The target is a SpoOB alpha-helical domain-containing protein from Bacillota.

Target sequence: MMEAAQMVNLLRRVRHDYANHLQVISGYLELGWEEQLRSYIQDIITQINQERIIFESVAPQDALYFYEQLLTIKDMGIILVYDDLDVKSTQYLKDHNEPVNSIAALRADIARGEDDTVVYISIHEDETGIEMYFSCDSWGGQSRQTRIDKR

Starting binder: SEELLEKFREVLEAALSNDNPTPEQVAEALVPLQAAAEYIIEEALEDPEEAEELYAEFFKVIDDAFDEYEERNQ

This is the structural model for those sequences.
Amino acid sequence: MMEAAQMVNLLRRVRHDYANHLQVISGYLELGWEEQLRSYIQDIITQINQERIIFESVAPQDALYFYEQLLTIKDMGIILVYDDLDVKSTQYLKDHNEPVNSIAALRADIARGEDDTVVYISIHEDETGIEMYFSCDSWGGQSRQTRIDKR
Amino acid sequence: SEELLEKFREVLEAALSNDNPTPEQVAEALVPLQAAAEYIIEEALEDPEEAEELYAEFFKVIDDAFDEYEERNQ
């Protein structure tokens, strides 16, 4: 379970991220750079919609965990997109600090363009463990797997 | 819209009104925050002057709520 102070700090992080977005938008408006403004807005709206899916997919406590993990991975320069979240709870993921740890381990294999680095993840729980499937465009359709065994 | 910002303010203040917000309260604050931000960001394409006014109000709502929370928890 996330502590109350951690939940408030999550709201502060979200506020700061939106403050940065709105500052960039304000700058483009002042400069009259309409093409850059339109492109930037489209990118942000896409990211907001992908983040909103977390809160539609799982219970609030689990959604906050996945969202915090997503924000931590964003600090690594990686945009994480959850394609599918099929878990009973986040406890096993919390115990292993996943998917953050797997992304950190895979970072060397993720392409280093100056463009956005986007990694897709699907997470599936069965009776014996949790399987995580990672993909990104630079892997040519291949995926990488990490498994947490329940014991 | 003004209605969206009012909804966001109410939910954010509720989530921060006590020392230990629940996961439900935090998630309920995040959804209208995202919706308000999305609306203001899209408005920048249609009416940039109104968008700037709206996001100034958006920040004021957030900052006031956090300032009140911090004063209570110091």

All structures and outcomes here are computed, with nothing measured in a lab.

## Asp19→Thr

After Asp19→Thr, does the binder hold the target more or less avidly?

Prediction: Apparently neither. This loop aspartate only grazes target Ala4, and threonine makes no lasting contact, so little seems at stake. The starting binder remains the current lead.

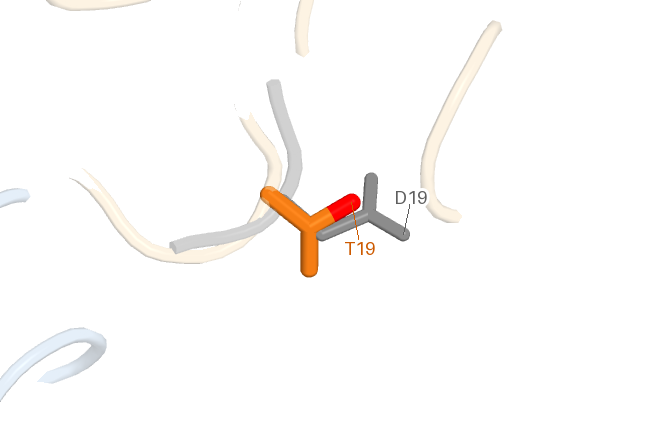
Asp19→Thr, with the old side chain gray and the new orange; target residues, blue in the close-ups, are too distant to appear here. Throughout, dashed lines are the polar contacts of just the one model drawn; the text goes by what most predictions agree on, which may be fewer bonds.

## Pro21→Val

With Pro21→Val, how would the binder fare against the current lead?

Prediction: Likely better. The loop proline rests on target Val8. Valine instead meets target Met2, Ala4 and Met7, and backbone hydrogen bonds form from binder Val21 to target Met2 and binder Asp19 to target Ala4. Removing proline's ring frees a backbone NH and may let the loop settle against the target's N-terminus. This mutant becomes the current lead.

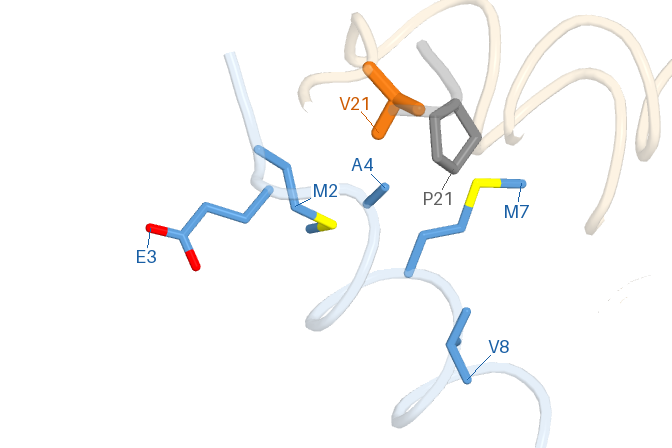
Pro21→Val with target Met2, Glu3, Ala4, Met7 and Val8.

## Ala37→Arg

Any binding benefit from Ala37→Arg?

Prediction: None; it is a severe liability. Alanine, in the binder's second helix, sits against target Tyr18. Arginine also reaches target Val14 and Ile48 and forms a salt bridge with Glu51, but binder Glu38 loses its hydrogen bond to target Asn49. The added bulk probably disturbs a close fit.

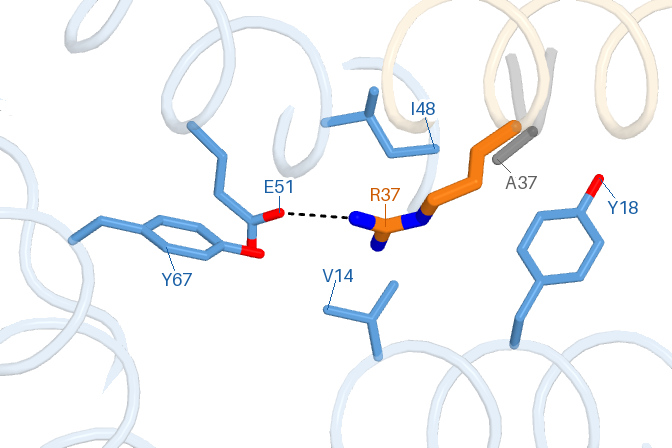
Ala37→Arg with target Val14, Tyr18, Ile48, Glu51 and Tyr67.

## Glu52→Asp

Is the Glu52→Asp mutant a stronger or weaker binder than the current lead?

Prediction: Neither. Glutamate, in the third helix, just brushes target Ser26. The shorter aspartate keeps the charge and gives up that apparently dispensable contact. The edit is not kept.

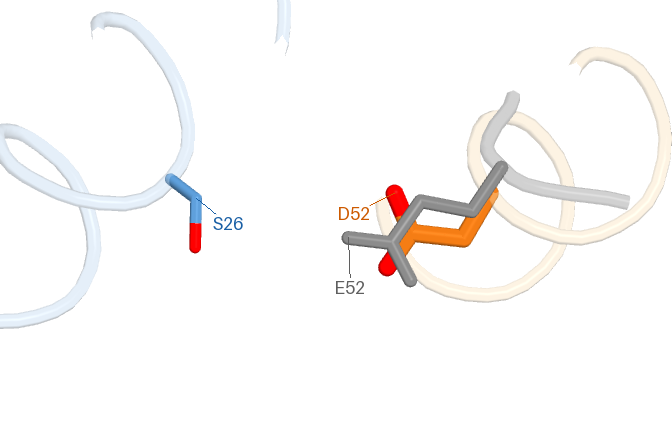
Glu52→Asp with target Ser26.

## Val31→Tyr

Does Val31→Tyr make binding more or less avid?

Prediction: Binding looks unchanged. This second-helix valine lies against target Phe55, whereas tyrosine only skims target Arg52. Small gains in packing elsewhere may offset the loss. The current lead stands.

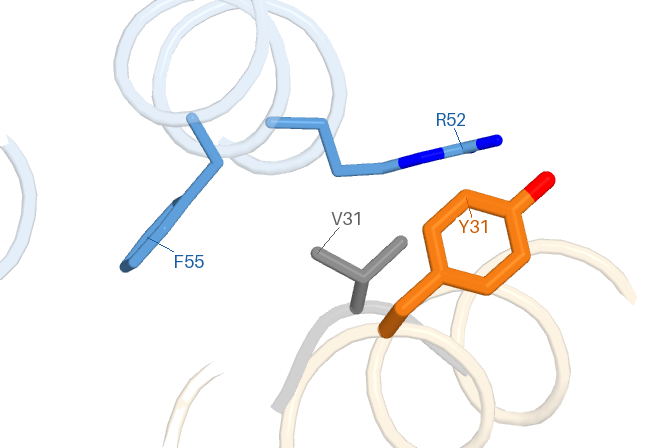
Val31→Tyr with target Arg52 and Phe55.

## Phe59→Trp

Were the binder to carry Phe59→Trp, how would it compare with the current lead?

Prediction: Likely on par. From the third helix, phenylalanine contacts target Arg15 and Tyr18, while tryptophan keeps only Arg15. The larger ring seems tolerated but offers no advantage, so phenylalanine stays.

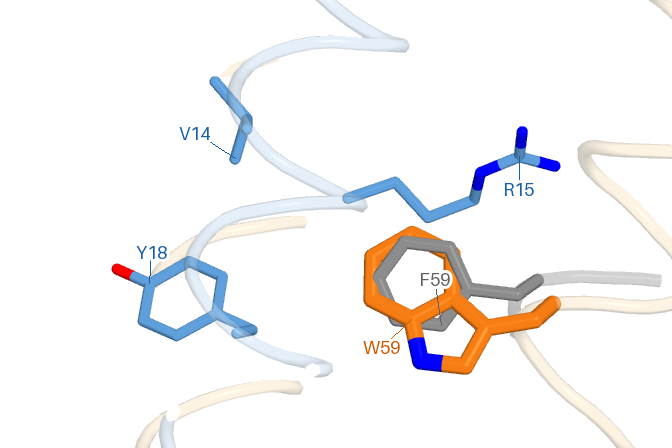
Phe59→Trp with target Val14, Arg15 and Tyr18.

## Ile41→Leu

Does binding gain anything from Ile41→Leu?

Prediction: Yes, it benefits. Both side chains reach from the second helix into a hydrophobic patch of target Ile41, Ile44 and Ile45. Nearby, binder Leu45 gains a backbone hydrogen bond with target Arg38, and binder Pro48 meets target Leu37. Leucine's different branching and greater helix propensity may seat this region better. This mutant becomes the current lead.

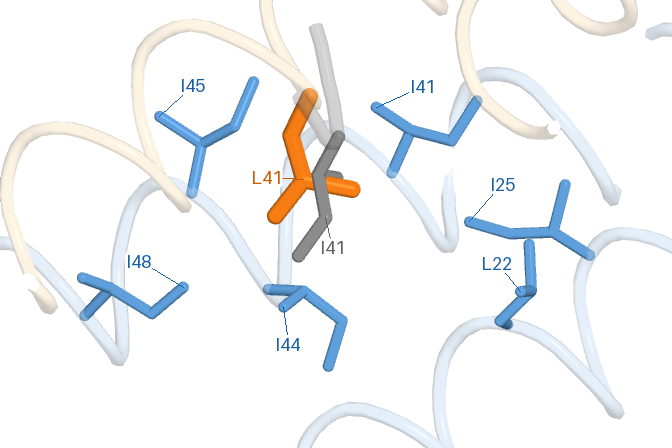
Ile41→Leu with target Leu22, Ile25, Ile41, Ile44, Ile45 and Ile48.

## Ala35→Asn

Which better describes the Ala35→Asn mutant: stronger than the current lead, or weaker?

Prediction: Weaker. This second-helix alanine scarcely reaches target Arg52. Asparagine hydrogen-bonds to that arginine, but binder Gln34 loses its packing there. The new bond may not repay that loss and asparagine's poor helix propensity.

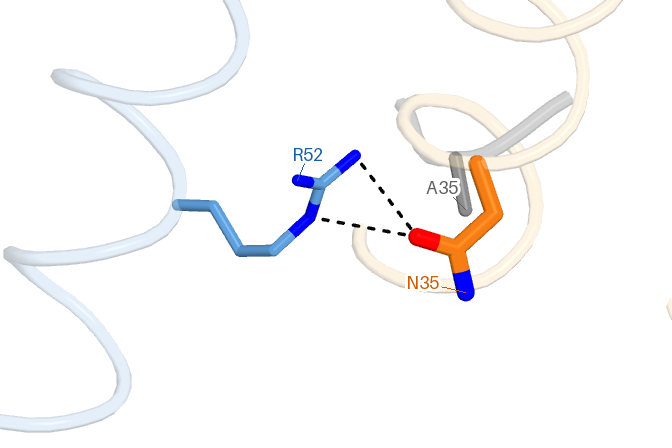
Ala35→Asn with target Arg52.

## Leu41→Lys

After Leu41→Lys, is the target bound more or less avidly?

Prediction: Much less avidly, it seems. Leucine nestles among target Ile41, Ile44 and Ile45. With lysine, no reliable bound arrangement emerges, so its contacts are unknown. Burying a charge among these hydrocarbon side chains would plausibly be costly.

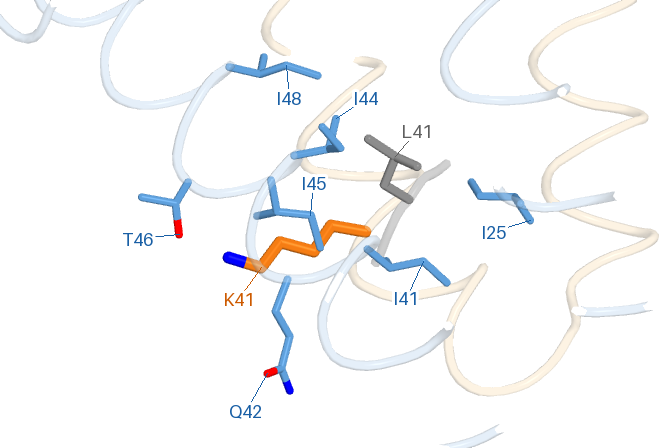
Leu41→Lys laid onto the earlier design's pose, with nearby target residues including Ile41, Ile44 and Ile45.

## Ile62→Asn

How would an Ile62→Asn mutant fare against the current lead?

Prediction: Likely far worse. Both residues lie against target Arg15 from the third helix, so contacts alone explain little. A small polar amide may cover arginine's hydrocarbon stem poorly and weaken the binder's own packing.

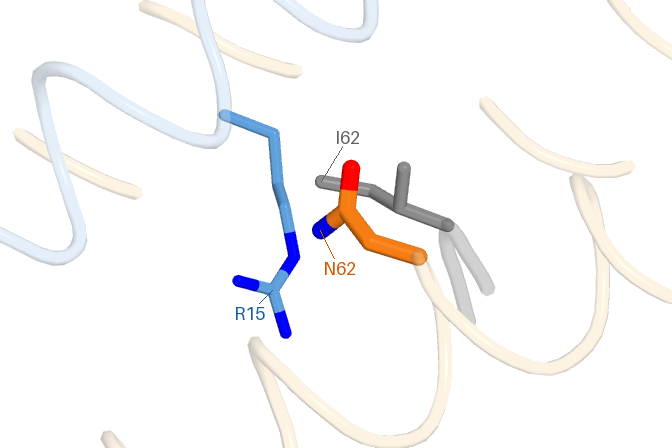
Ile62→Asn with target Arg15.

## Ala37→Ile

Is there any binding benefit from Ala37→Ile?

Prediction: None; it does considerable harm. Isoleucine keeps alanine's contact with target Tyr18 and adds Ile48, but binder Gln34 loses its packing against target Arg52. Since charged and hydrophobic replacements both fare badly here, size is the likely problem.

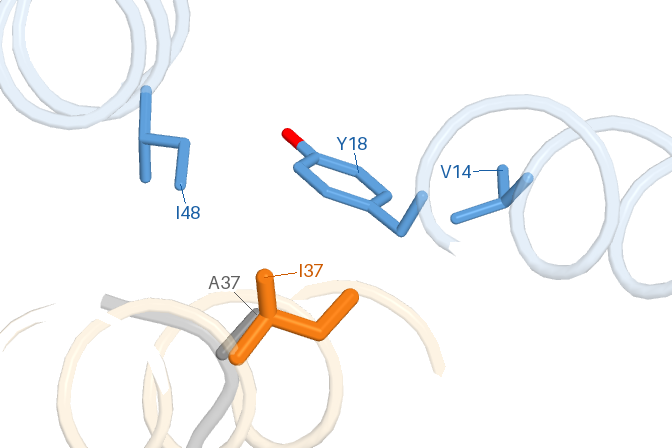
Ala37→Ile with target Val14, Tyr18 and Ile48.

## Val21→Ala

Does Val21→Ala give a stronger or weaker binder than the current lead?

Prediction: A much weaker one. Alanine preserves the backbone hydrogen bond with target Met2 but loses valine's packing on Met2, Ala4 and Met7. This suggests that the bond is not enough, and that the loop also needs a side chain that fills the space.

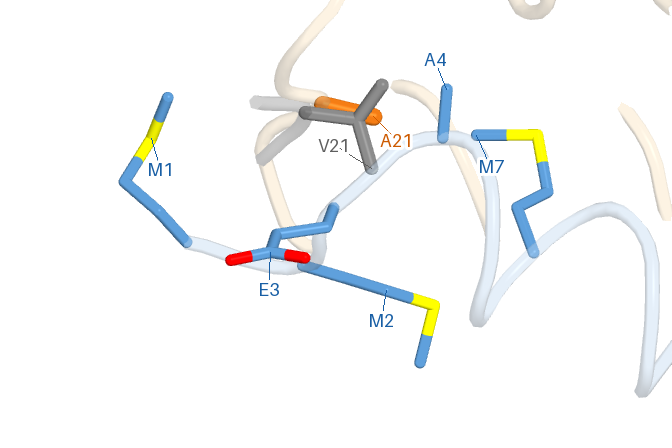
Val21→Ala with target Met1, Met2, Glu3, Ala4 and Met7.

## Gln34→His

With Gln34→His, does the binder grip more or less avidly?

Prediction: Less avidly, it seems. Glutamine, in the second helix, leans on target Arg52. Histidine trades that for packing on target Ile48 and Tyr67 and a hydrogen bond to Glu51. Its rigid ring may suit the site less well, though the contacts give no clear cause.

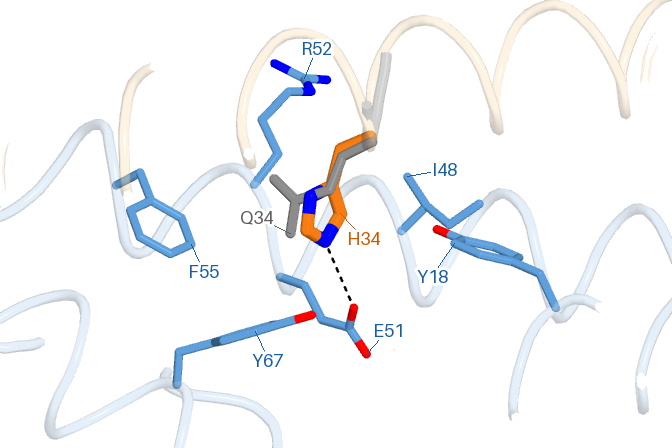
Gln34→His with target Tyr18, Ile48, Glu51, Arg52, Phe55 and Tyr67.

## Phe58→Ser

Carrying Phe58→Ser, how would the binder compare with the current lead?

Prediction: Likely far worse. This third-helix phenylalanine rests against target Tyr18, while serine holds no target contact. Losing the ring probably leaves a gap at the interface and may loosen the binder's core.

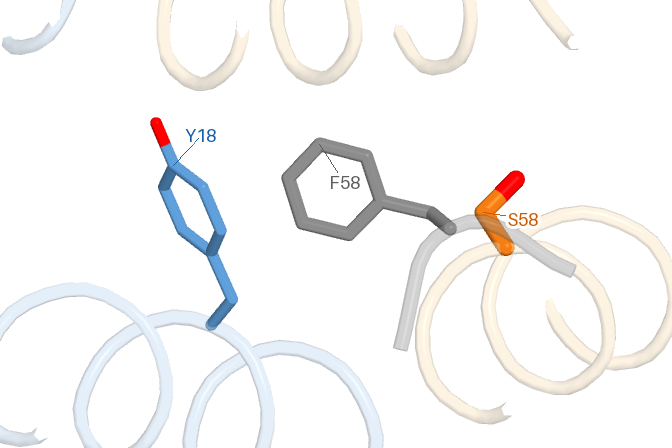
Phe58→Ser with target Tyr18.

## Leu41→Met

Any gain in binding from Leu41→Met?

Prediction: None; it is a liability. Methionine keeps target Ile44 and Ile45 and reaches Leu22 and Ile25, but loses leucine's contact with target Ile41. Binder Leu45 also loses its backbone hydrogen bond with target Arg38. The patch appears to select for shape as well as hydrophobicity.

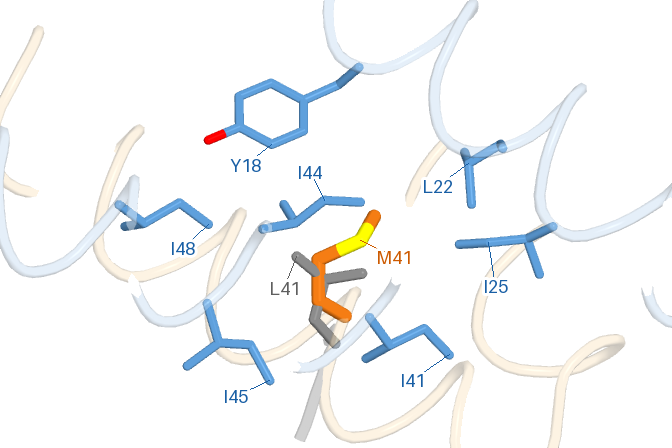
Leu41→Met with target Tyr18, Leu22, Ile25, Ile41, Ile44, Ile45 and Ile48.

## Ala15→Val

Is the Ala15→Val mutant stronger or weaker than the current lead?

Prediction: Much weaker. Both residues touch target Met7 from the first helix, but in the mutant, binder Leu16 and Val21 lose contact with target Ala4. The branched side chain may crowd the spot and shift the neighbouring loop.

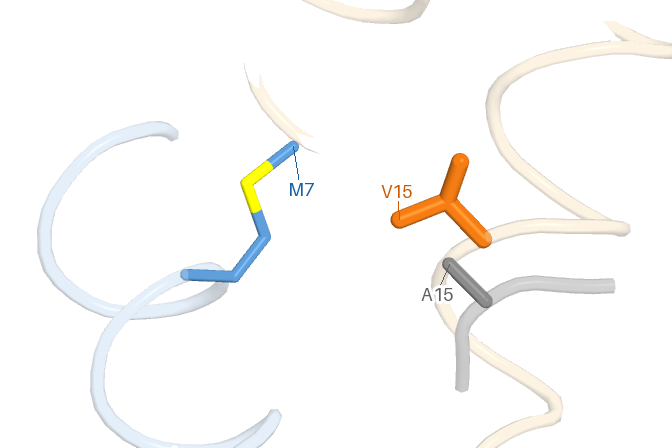
Ala15→Val with target Met7.

## Ile62→Phe

After Ile62→Phe, does the binder hold on more or less avidly?

Prediction: More avidly, it seems. Phenylalanine keeps isoleucine's contact with target Arg15 and extends to Leu11, which binder Phe8 no longer touches. Together with the asparagine result, this suggests that the site rewards a broad nonpolar surface. This mutant becomes the current lead.

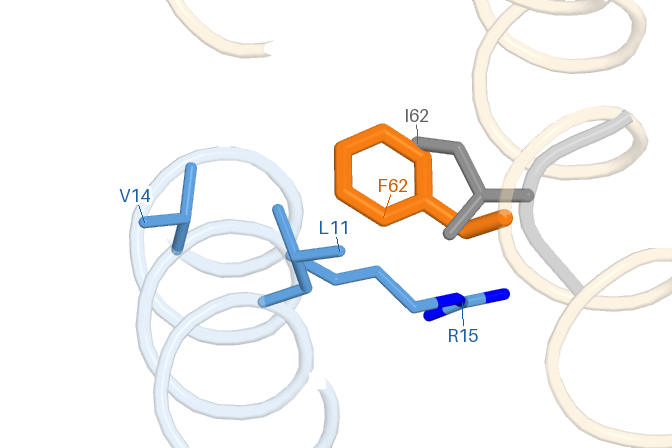
Ile62→Phe with target Leu11, Val14 and Arg15.

## Ala51→Gly

Were the binder to carry Ala51→Gly, how would it fare against the current lead?

Prediction: Likely on par. Neither residue at this third-helix position keeps a target contact. Binder Glu52 gains a hydrogen bond to target Ser26, to no evident effect. The edit is not kept.

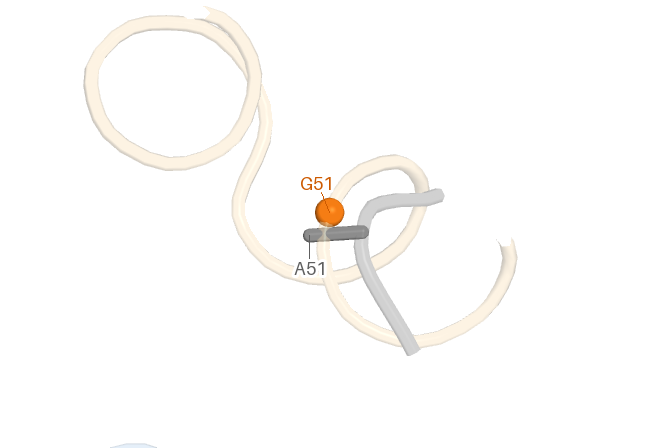
Ala51→Gly, with no target residue close enough to be drawn.

## What this target wants

The best design overall carries Pro21→Val/Ile41→Leu/Ile62→Phe and is predicted to bind far better than the starting binder, with a confidently modelled interface.

Final binder: SEELLEKFREVLEAALSNDNVTPEQVAEALVPLQAAAEYILEEALEDPEEAEELYAEFFKVFDDAFDEYEERNQ

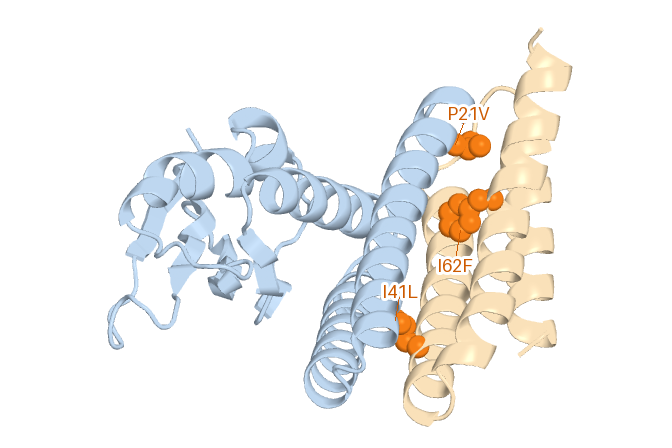
The final complex, with the target pale blue, the binder pale orange and the changed side chains as orange spheres.

The predictions favor well-fitted hydrophobic side chains at four binder positions: valine at 21 against target Met2, Ala4 and Met7; leucine at 41 against target Ile41, Ile44 and Ile45; phenylalanine at 58 against target Tyr18; and phenylalanine at 62 against target Leu11 and Arg15. They also favor keeping alanine at binder positions 15, 35 and 37, and glutamine at 34.

The model shows salt bridges from binder Glu38, Asp63 and Glu70 to target Arg52, Arg15 and Arg12, respectively, though no edit tests them. Binder positions 19, 31, 51, 52 and 59 tolerate the replacements tried.

The predictions argue against extra bulk at binder positions 15 and 37, a shrunken side chain at 21, lysine or methionine at 41, and small polar residues at 58 and 62. Additional contacts or hydrogen bonds do not by themselves mean stronger predicted binding.